# Fitting a minibinder to L-rhamnose mutarotase

The binder covers a surface with two parts: the edge and face of a β-sheet, and a largely nonpolar pocket among the neighbouring helices. This surface belongs to L-rhamnose mutarotase from Alphaproteobacteria.

Target sequence: MDLAAESATLEAYDDAHATGQTPRAVIKALHRHGIAEMEIFRAGHRLVMILHLGEEFDPAGLAESERTDPDLAAWQLRMTTLQRAPFGDGEPWPEAHAVFRLSDHLSNKEMT

Starting binder, 63 residues: GTRLLVVAPPSLDPGDTVTVDLRVDENGERYADINLTFDGETLNIRVPTDADEVEVAPRESRY

The predicted pose of the binder on its target:
């Protein structure tokens, strides 16, 4: 989606997704429900999310966890405060940069 | 069996587009070439992947 077009909001979003800053409960829930990788790209205030899905992807279970796990619900609420309805800055084809890769937050040994 | 999911807004307005092409770069590495148009703005993203399938779907979850 989009972020509020304020430098403090852009920085807060990136900081929340820096390695070691995203809550472990969120990381574990994504992996538990069959998301092999999640990448979030930001170009200015515009966000794009790409999921790499495993064969055991469980979207219904993830949605339930997002409602019922207090840590996931808190994360959803926190992200809602940062994200806004999209407004473009008018630049066509902006280059996006990765702000989140699930594997950056996990040890490969711990995930086997 | 890996597939990609490109997460679109919960609803796409008329004129919004998402296109995905599976390609091979000059080094022989596979990637998804993703082009998104929202509110008249276009983004291009390349995602290295061995995925055989790509889906574009809305989700309300925020991350």
């Amino acid at each position: 989606m989009d972020l509020a077009a304020e430098s403090a909001t852009l920085e807060a979003y990136d900081d929340a997704h820096a390695t070691g800053q995203t809550p472990r409960a969120v990381i574990k829930a994504l992996h538990r429900h069959g998301i092999a990788e999640m990448e979030i790209f930001r170009a200015g205030h515009r966000l794009v999310m790409i999921l790499h899905l495993g064969e055991e992807f469980d979207p219904a279970g993830l949605a339930e966890s997002e409602r019922t796990d207090p840590d996931l619900a808190a994360w959803q609420l926190r992200m809602t405060t940062l994200q806004r309805a999209p407004f473009g800055d008018g630049e066509p084809w902006p280059e996006a940069h990765a702000v989140f890769r699930l594997s950056d937050h996990l040890s490969n040994k711990e995930m086997t | 069996g890996t597939r990609l999911l490109v997460v679109a807004p919960p609803s796409l307005d008329p004129g919004d587009t998402v296109t995905v092409d599976l390609r091979v770069d000059e080094n022989g590495e596979r990637y998804a070439d993703i082009n998104l148009t929202f509110d008249g703005e276009t983004l291009n993203i390349r995602v290295p992947t061995d995925a055989d399938e790509v889906e574009v779907a809305p989700r309300e979850s925020r991350y």

At the start, the binder's first strand pairs with the target's strand running through M49, L51 and L53. The binder's third and fourth strands lie against the target's sheet, and its C-terminal tail reaches the helices. Every structure here is modelled, and every effect on binding is a computed judgement of the modelled interface, not a measurement. Each step applies mutations to the running best and is compared with it.

## Step 1: T42S + R62P

Problem: Binder T42 has no steady contact. In the tail, R62 rests against target Q83 and hydrogen-bonds through its backbone to target Q76. What do serine and proline do here?

Solution: The pair is predicted to improve binding greatly and becomes the running best. P62 keeps the backbone bond and lies against target Q76 and M79, while S42 only grazes target W93. Proline may steady the tail, although neither mutation is tested alone.

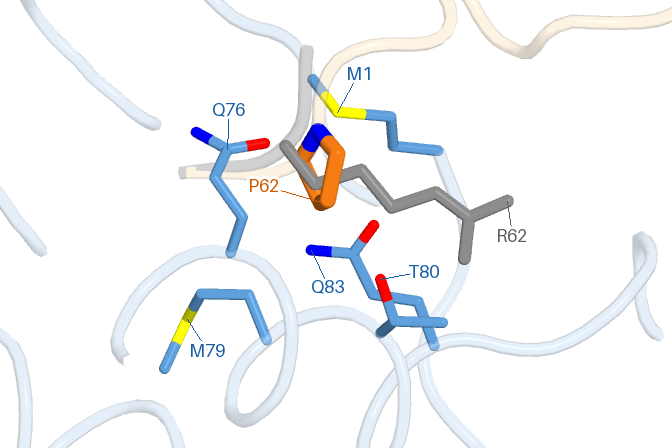
R62P near target Q76, M79 and Q83, with the old side chain gray, the new one orange and target residues blue. Throughout, dashed lines are the polar contacts of just the one model drawn; the text counts only contacts that most of the models share.

## Step 2: A8N + F38I + P62L

Problem: Binder A8 grazes target M1, F38 leans on target W93, and P62 meets target Q76 and M79. How does the design respond?

Solution: Predicted binding is greatly impaired, and the running best stands. The model cannot place this variant reliably, so its contacts are unknown. Losing an aromatic partner for the tryptophan or loosening the tail could contribute.

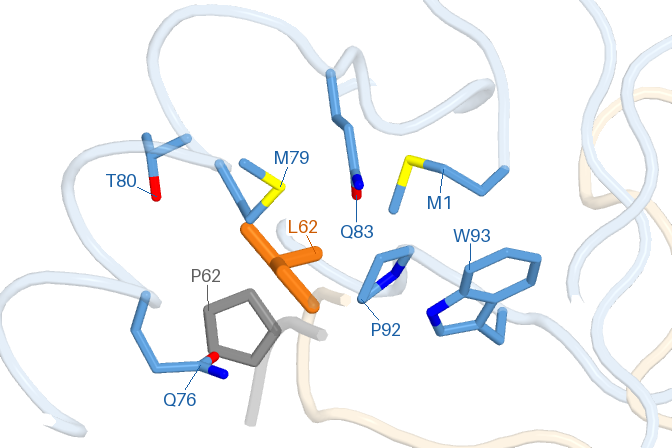
P62L near target Q76, M79 and T80.

## Step 3: P58Y + E60R + S61P

Problem: Binder P58 and E60 have no steady partners, and S61 brushes target M1, E66 and Q76. What follows from rewriting this stretch of tail?

Solution: These mutations are predicted to improve binding and are carried forward. R60 lies along target M49 and forms a salt bridge with target E66, which P61 also touches. Y58 finds no steady partner, and binder P62 loses its backbone bond in this model. Replacing a negative charge near E66 and stiffening the tail are both plausible contributors.

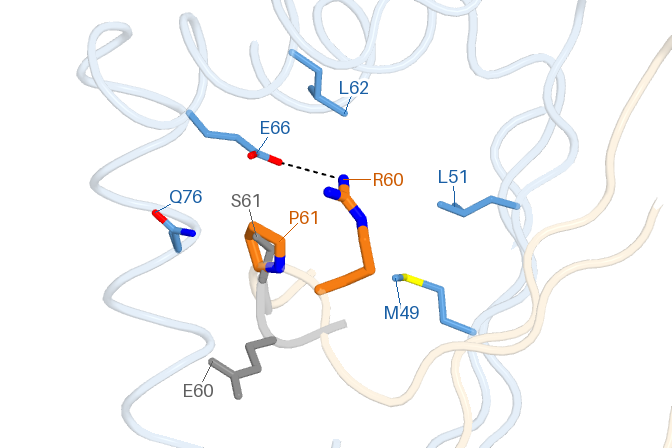
S61P and E60R near target M49, L62 and E66.

## Step 4: L4H + L43E + Y63Q

Problem: Binder L4 sits against target I50 and H52, and L43 against target A96. Y63 fills the pocket of target V26, L30 and M38, hydrogen-bonding to target E66 and, by its backbone, H17. Can more polar residues serve?

Solution: The variant is predicted to impair binding severely and is dropped. No dependable pose emerges. Nonpolar surface is removed at all three sites, which probably matters, but the blame cannot be divided.

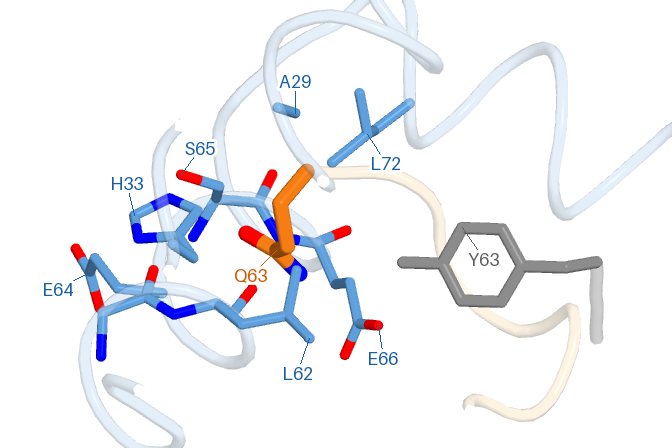
Y63Q, overlaid on the earlier design's pose, near target L62, S65 and E66.

## Step 5: L4T + P9D + V47R

Problem: Binder L4 meets target I50 and H52, and P9 meets target R46 and V48. V47 lightly touches target E39, I50 and H52. What happens with a threonine and two new charges?

Solution: The running best stays, as the set is predicted to impair binding greatly. R47 forms a salt bridge with target E39, and D9 only skims target L47 and V48. The binder shifts, with V6 replacing L5 as the backbone partner of target L51. This slipped strand pairing may cost more than the salt bridge returns.

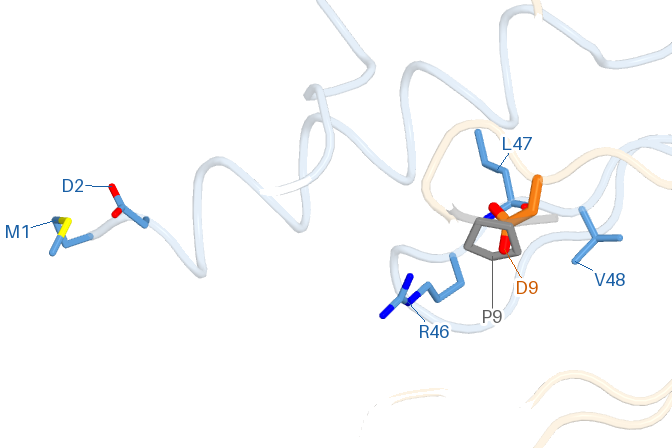
P9D near target R46, L47 and V48.

## Step 6: G15D + S42P + V47T

Problem: Binder G15 and S42 have no steady contacts, and V47 is only just within reach of target E39, I50 and H52. What do these replacements bring?

Solution: They are predicted to improve binding, giving a new running best. T47 hydrogen-bonds to target E39 and settles against I50 and H52. Threonine keeps valine's shape while adding a hydroxyl, which seems to suit this partly polar spot. D15 and P42 make no steady contact but could act through the fold.

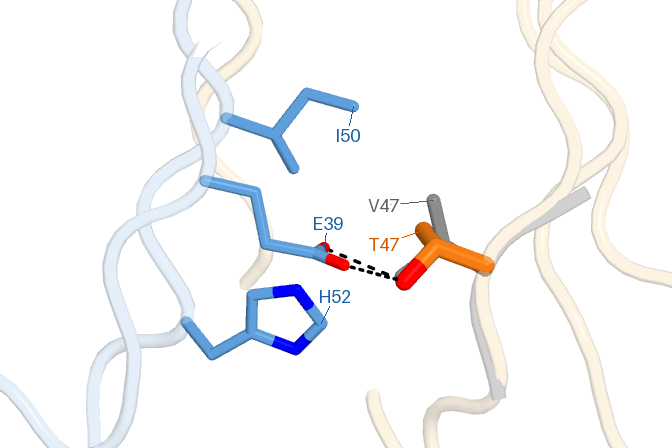
V47T among target E39, I50 and H52.

## Step 7: T49Q + Y63F

Problem: Binder T49 grazes target H52. Y63 occupies the pocket, bonding to target E66 and, through its backbone, to target Y13 and Q83. How do glutamine and phenylalanine compare?

Solution: A large impairment of binding is predicted, so neither is kept. F63 still touches target V26, L30 and M38, but loses the bonds to E66 and Q83. Since Q49 grazes H52 just as before, the missing tyrosine hydroxyl is the likelier cause.

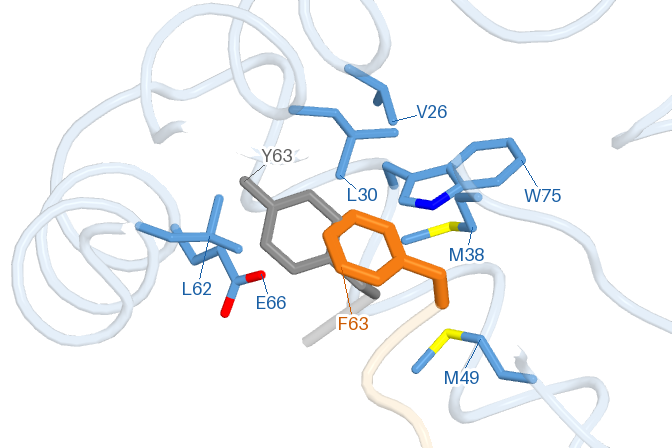
Y63F among target V26, L30, M38 and E66.

## Step 8: L4A + P9E + I45T

Problem: Binder L4 covers target I50 and H52, P9 touches target R46 and L47, and I45 covers target F41 and V48. What is the effect of alanine, glutamate and threonine?

Solution: Together they are predicted to impair binding sharply and are discarded. The binder's position becomes uncertain. Trimming both leucine and isoleucine probably leaves the target's nonpolar sheet face poorly covered.

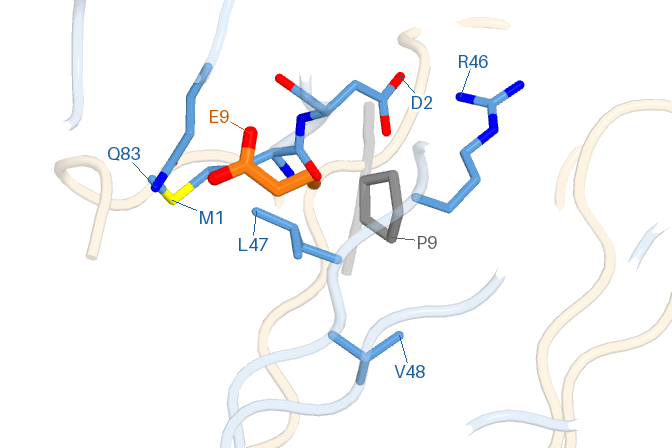
P9E, overlaid on the earlier design's pose, near target R46, L47 and V48.

## Step 9: R3E + I34R + L43F

Problem: Binder R3 lies against target L53 and pairs with its backbone. I34 touches target I50, and L43 touches target A43 and A96. How do new charges and a ring fare?

Solution: Binding is predicted to be greatly impaired, leaving the running best unchanged. The model offers no trustworthy arrangement. Arginine beside the nonpolar I50 is one suspect, and crowding by phenylalanine is another.

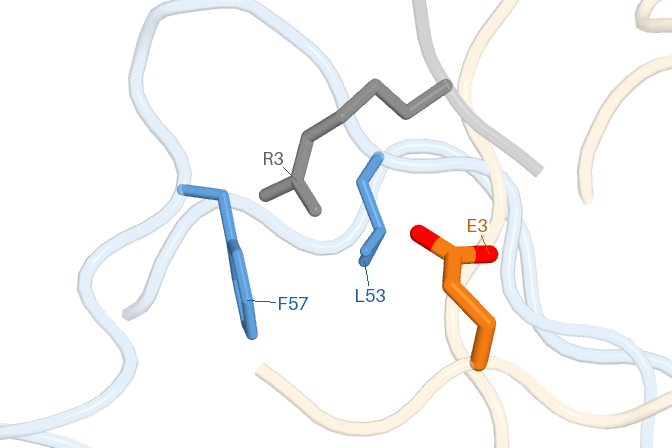
R3E, overlaid on the earlier design's pose, near target L53 and F57.

## Step 10: L4Y + V7K + I45A

Problem: Binder V7 touches target M49 and pairs with its backbone. L4 meets target I50 and H52, while I45 meets target F41 and V48. What comes of changing their sizes and polarity?

Solution: This combination is predicted to impair binding heavily and is set aside. It yields no reliable complex. Lysine brings charge to a nonpolar strand edge and alanine may leave a gap, but neither explanation can be checked.

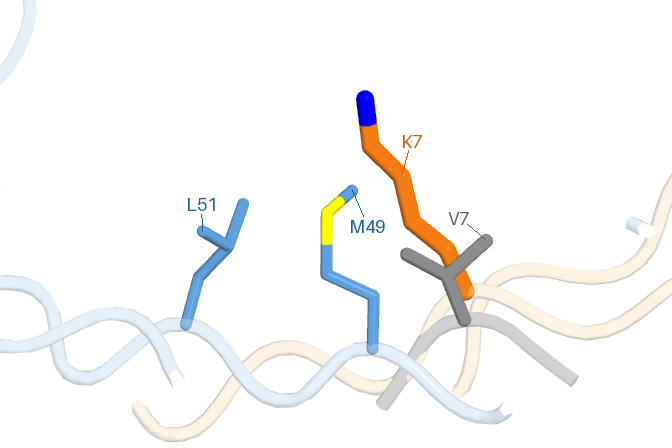
V7K, overlaid on the earlier design's pose, near target M49 and L51.

## Step 11: R3N + L4A + L36M

Problem: Binder R3 pairs with and lies against target L53, L4 touches target I50 and H52, and L36 touches target V48. What do these three substitutions do?

Solution: They are predicted to impair binding greatly and are not retained. N3 keeps the backbone bond but no longer lies against L53. A4 only brushes target L51 and H52, while M36 still reaches V48. Backbone pairing apparently needs support from side chains.

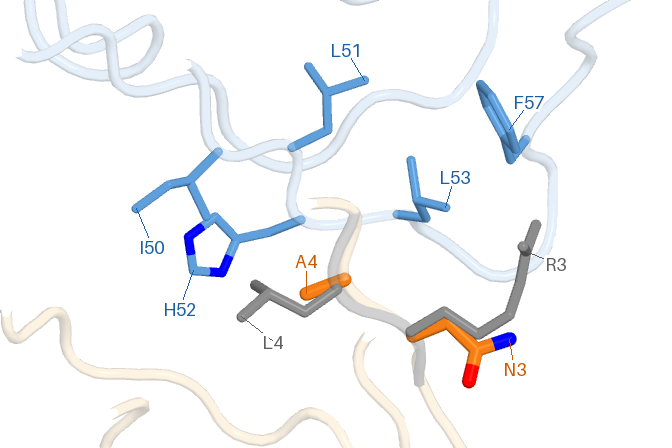
R3N and L4A near target I50, H52 and L53.

## Step 12: D39N + E41K + P62A

Problem: Binder D39 forms a salt bridge with target R46, and E41 rests on target W93. P62 touches target Q76, M79 and T80, with a backbone bond to Q76. What happens without the two acids and the proline?

Solution: Predicted binding is about unchanged, and the running best stays. N39 gives up the salt bridge, K41 moves to target P92, and A62 keeps the backbone bond and the M79 contact. Binder R60 also loses its bridge to target E66. Neither bridge seems essential, unless other changes compensate.

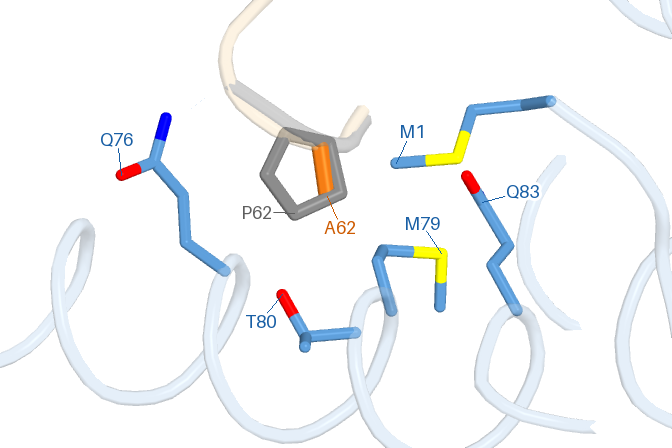
P62A near target Q76, M79 and T80.

## Step 13: R3Y + I45L + P62I

Problem: Binder R3 lies along target L53, I45 covers target F41 and V48, and P62 meets target Q76, M79 and T80. How do tyrosine, leucine and isoleucine perform?

Solution: The model predicts little difference in binding, so the running best is kept. Y3 and L45 reproduce the old contacts, suggesting that comparable nonpolar surface is enough. I62 retains only the backbone bond to target Q76, so proline appears replaceable in this tail.

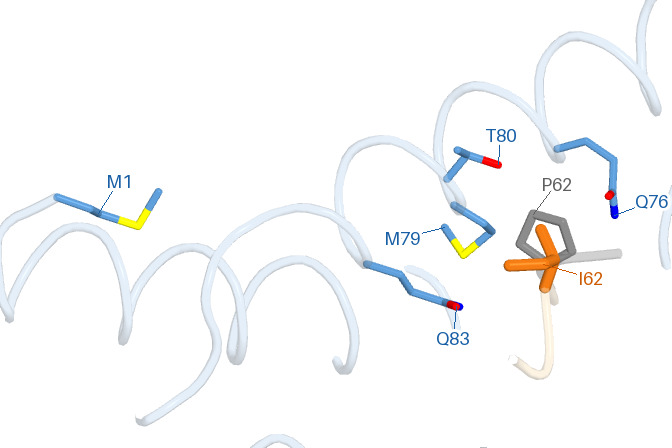
P62I near target Q76, M79 and T80.

## Step 14: T2L + L4F + Y63W

Problem: Binder T2 skims target L53 and G54, L4 touches target I50 and H52, and Y63 sits in the pocket, bonded to target E66. What does added bulk do?

Solution: It is predicted to impair binding greatly, and the variant is dropped. L2 remains peripheral, and F4 keeps leucine's partners. W63 reaches further, to target L62, L72 and W75, but lacks the hydrogen bond to E66. Broader contact may not make up for that bond, and F4 may also fit less well.

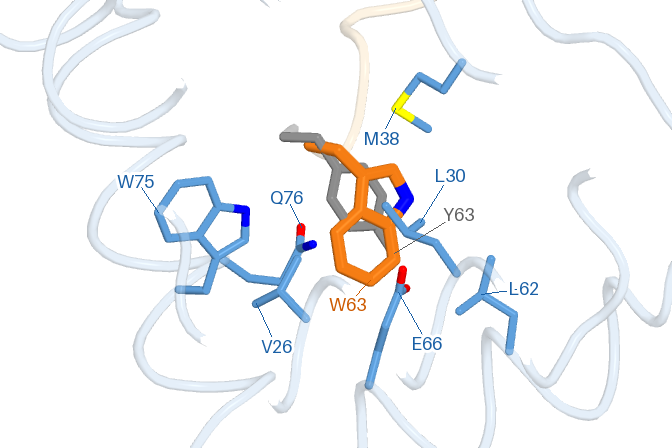
Y63W among target V26, L30, M38, E66 and W75.

## Step 15: R3E + F38R + Y63R

Problem: Binder R3 lies against target L53, F38 against target R46 and W93, and Y63 against target V26, L30, M38 and E66. Can charged replacements fill these roles?

Solution: The prediction is a severe impairment of binding, and the running best holds. E3 keeps only its backbone bond. R38 scarcely reaches target R46, a like charge, and R63 merely brushes target E66 and Q76. Vacating the nonpolar pocket is probably a major cost.

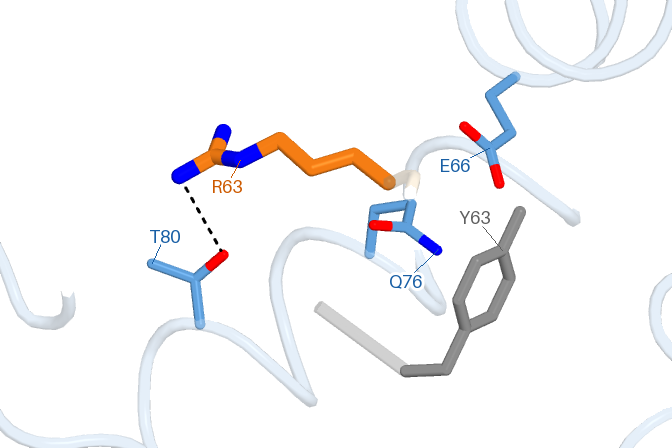
Y63R, with the old binder overlaid on the new pose, near target E66, Q76 and T80.

## Step 16: L4N + A8G

Problem: Binder L4 rests on target I50 and H52, and A8 grazes target M1 and L47. What follows from these changes in the first strand?

Solution: The pair is predicted to impair binding greatly and is not carried forward. The model settles on no convincing pose. Asparagine is a poor partner for isoleucine, and both new residues tend to weaken β-strands, so the strand itself may suffer.

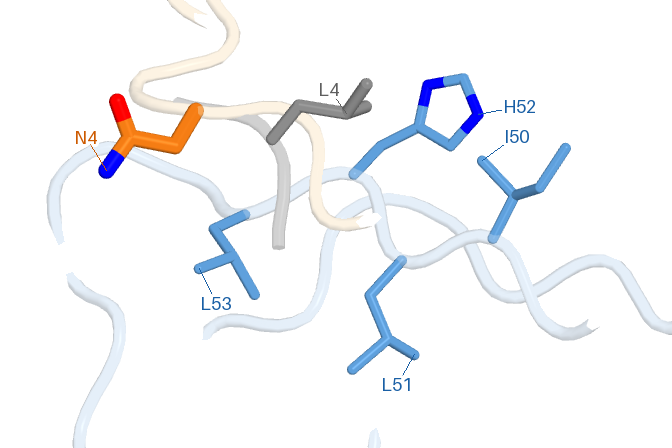
L4N near target I50, L51 and H52.

## Step 17: I34F + I45T + P61I

Problem: Binder I34 touches target I50, I45 touches target F41 and V48, and P61 touches target E66. How does the interface take these exchanges?

Solution: They are predicted to impair binding, so the running best remains. F34 keeps the I50 contact, but binder L4 loses it, and T45 no longer reaches V48. I61 moves to target L47, V48 and M49, with a backbone bond to Q83. Poorer coverage of the sheet may outweigh the tail's new contacts.

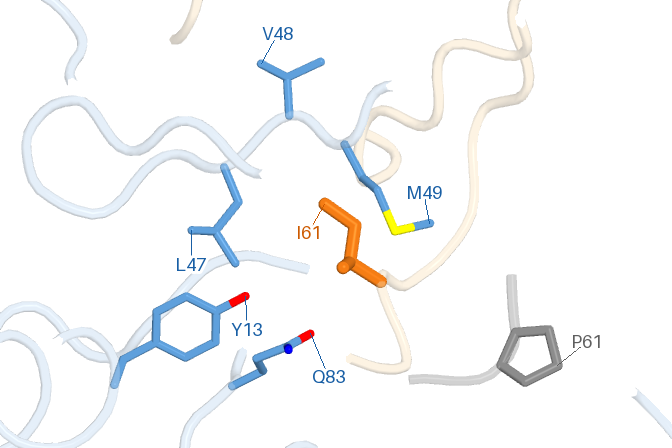
P61I, with the old binder overlaid on the new pose, near target L47, V48, M49 and Q83.

## Step 18: L4V + Y63V

Problem: Binder L4 spans target I50 and H52, while Y63 spans the pocket from target V26 to E66. What does valine do at both sites?

Solution: Binding is predicted to be strongly impaired, and both mutations are discarded. V4 keeps H52 but misses I50. V63 touches target L30 and M38 and bonds through its backbone to W75, but loses V26 and E66. Valine is probably too short for one or both sites.

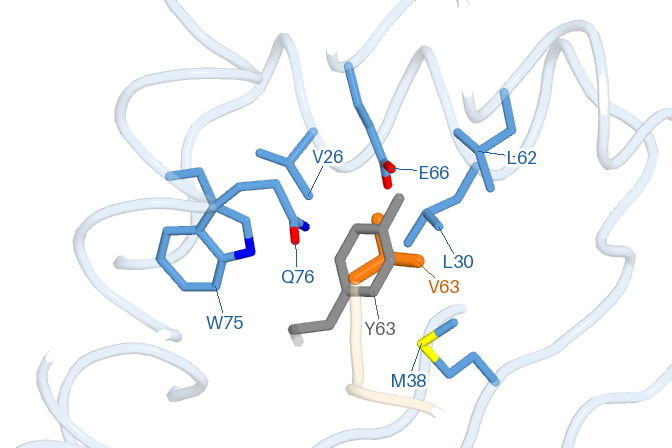
Y63V among target V26, L30, M38 and E66.

## Step 19: V7T + L36E + Y63L

Problem: Binder V7 pairs with and touches target M49, L36 rests on target V48, and Y63 occupies the pocket. How do threonine, glutamate and leucine fare?

Solution: The set is predicted to impair binding greatly and leaves the running best in place. No pose can be trusted. Glutamate would put charge against a valine, and leucine's side chain cannot hydrogen-bond to target E66, so either could contribute.

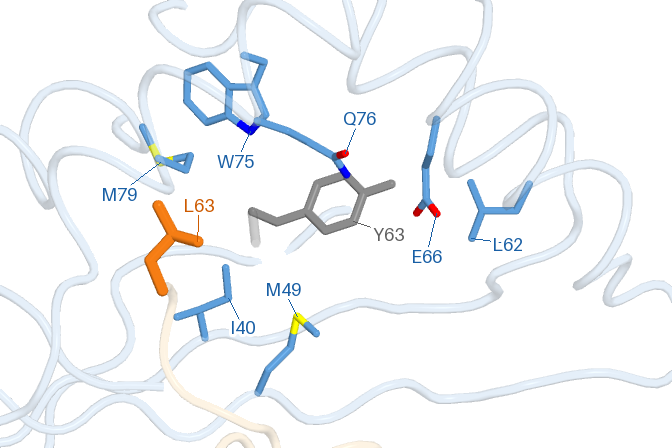
Y63L, overlaid on the earlier design's pose, near target M49, E66 and W75.

## The best design

The best design comes from step 6 and carries G15D + T42P + V47T + P58Y + E60R + S61P + R62P. It is predicted to bind far better than the start, with a confidently modelled interface.

Final sequence: GTRLLVVAPPSLDPDDTVTVDLRVDENGERYADINLTFDGEPLNIRTPTDADEVEVAYRRPPY

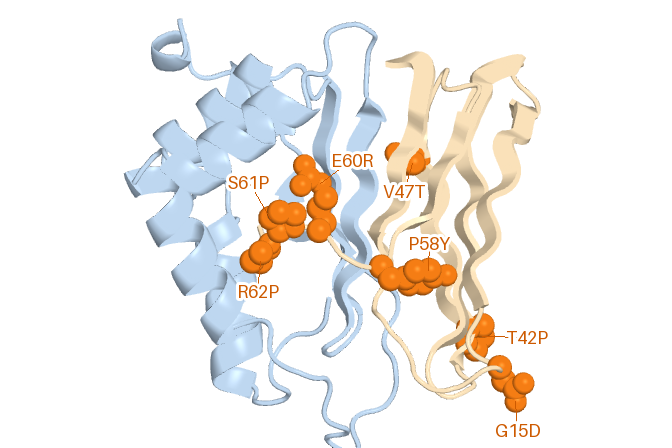
The final complex, with the target pale blue, the binder pale orange and side chains that differ from the start as orange spheres.

## What this target wants

The predictions favor a binder strand whose R3, L5 and V7 pair with target L53, L51 and M49, supported by nonpolar side chains: binder L4 and I34 over target I50, L36 over V48, and isoleucine or leucine at 45 over F41 and V48. Binder F38 and L43 extend this cover to target W93 and A96. Threonine at binder position 47 appears to suit the polar rim at target E39.

In the helical pocket, the predictions favor tyrosine at binder position 63, with a ring for target V26, L30 and M38 and a hydroxyl for E66. Every variant replacing Y63 or L4 is predicted to bind far worse, although each carries other mutations too. The tail with R60, P61 and P62 is favored as a group, while positions 3 and 62 allow some variety and the salt bridges look dispensable.

The predictions argue against putting charge on the nonpolar sheet face, shrinking the side chains that cover it, shifting the strand pairing, or trading the tyrosine's hydrogen bond for more bulk.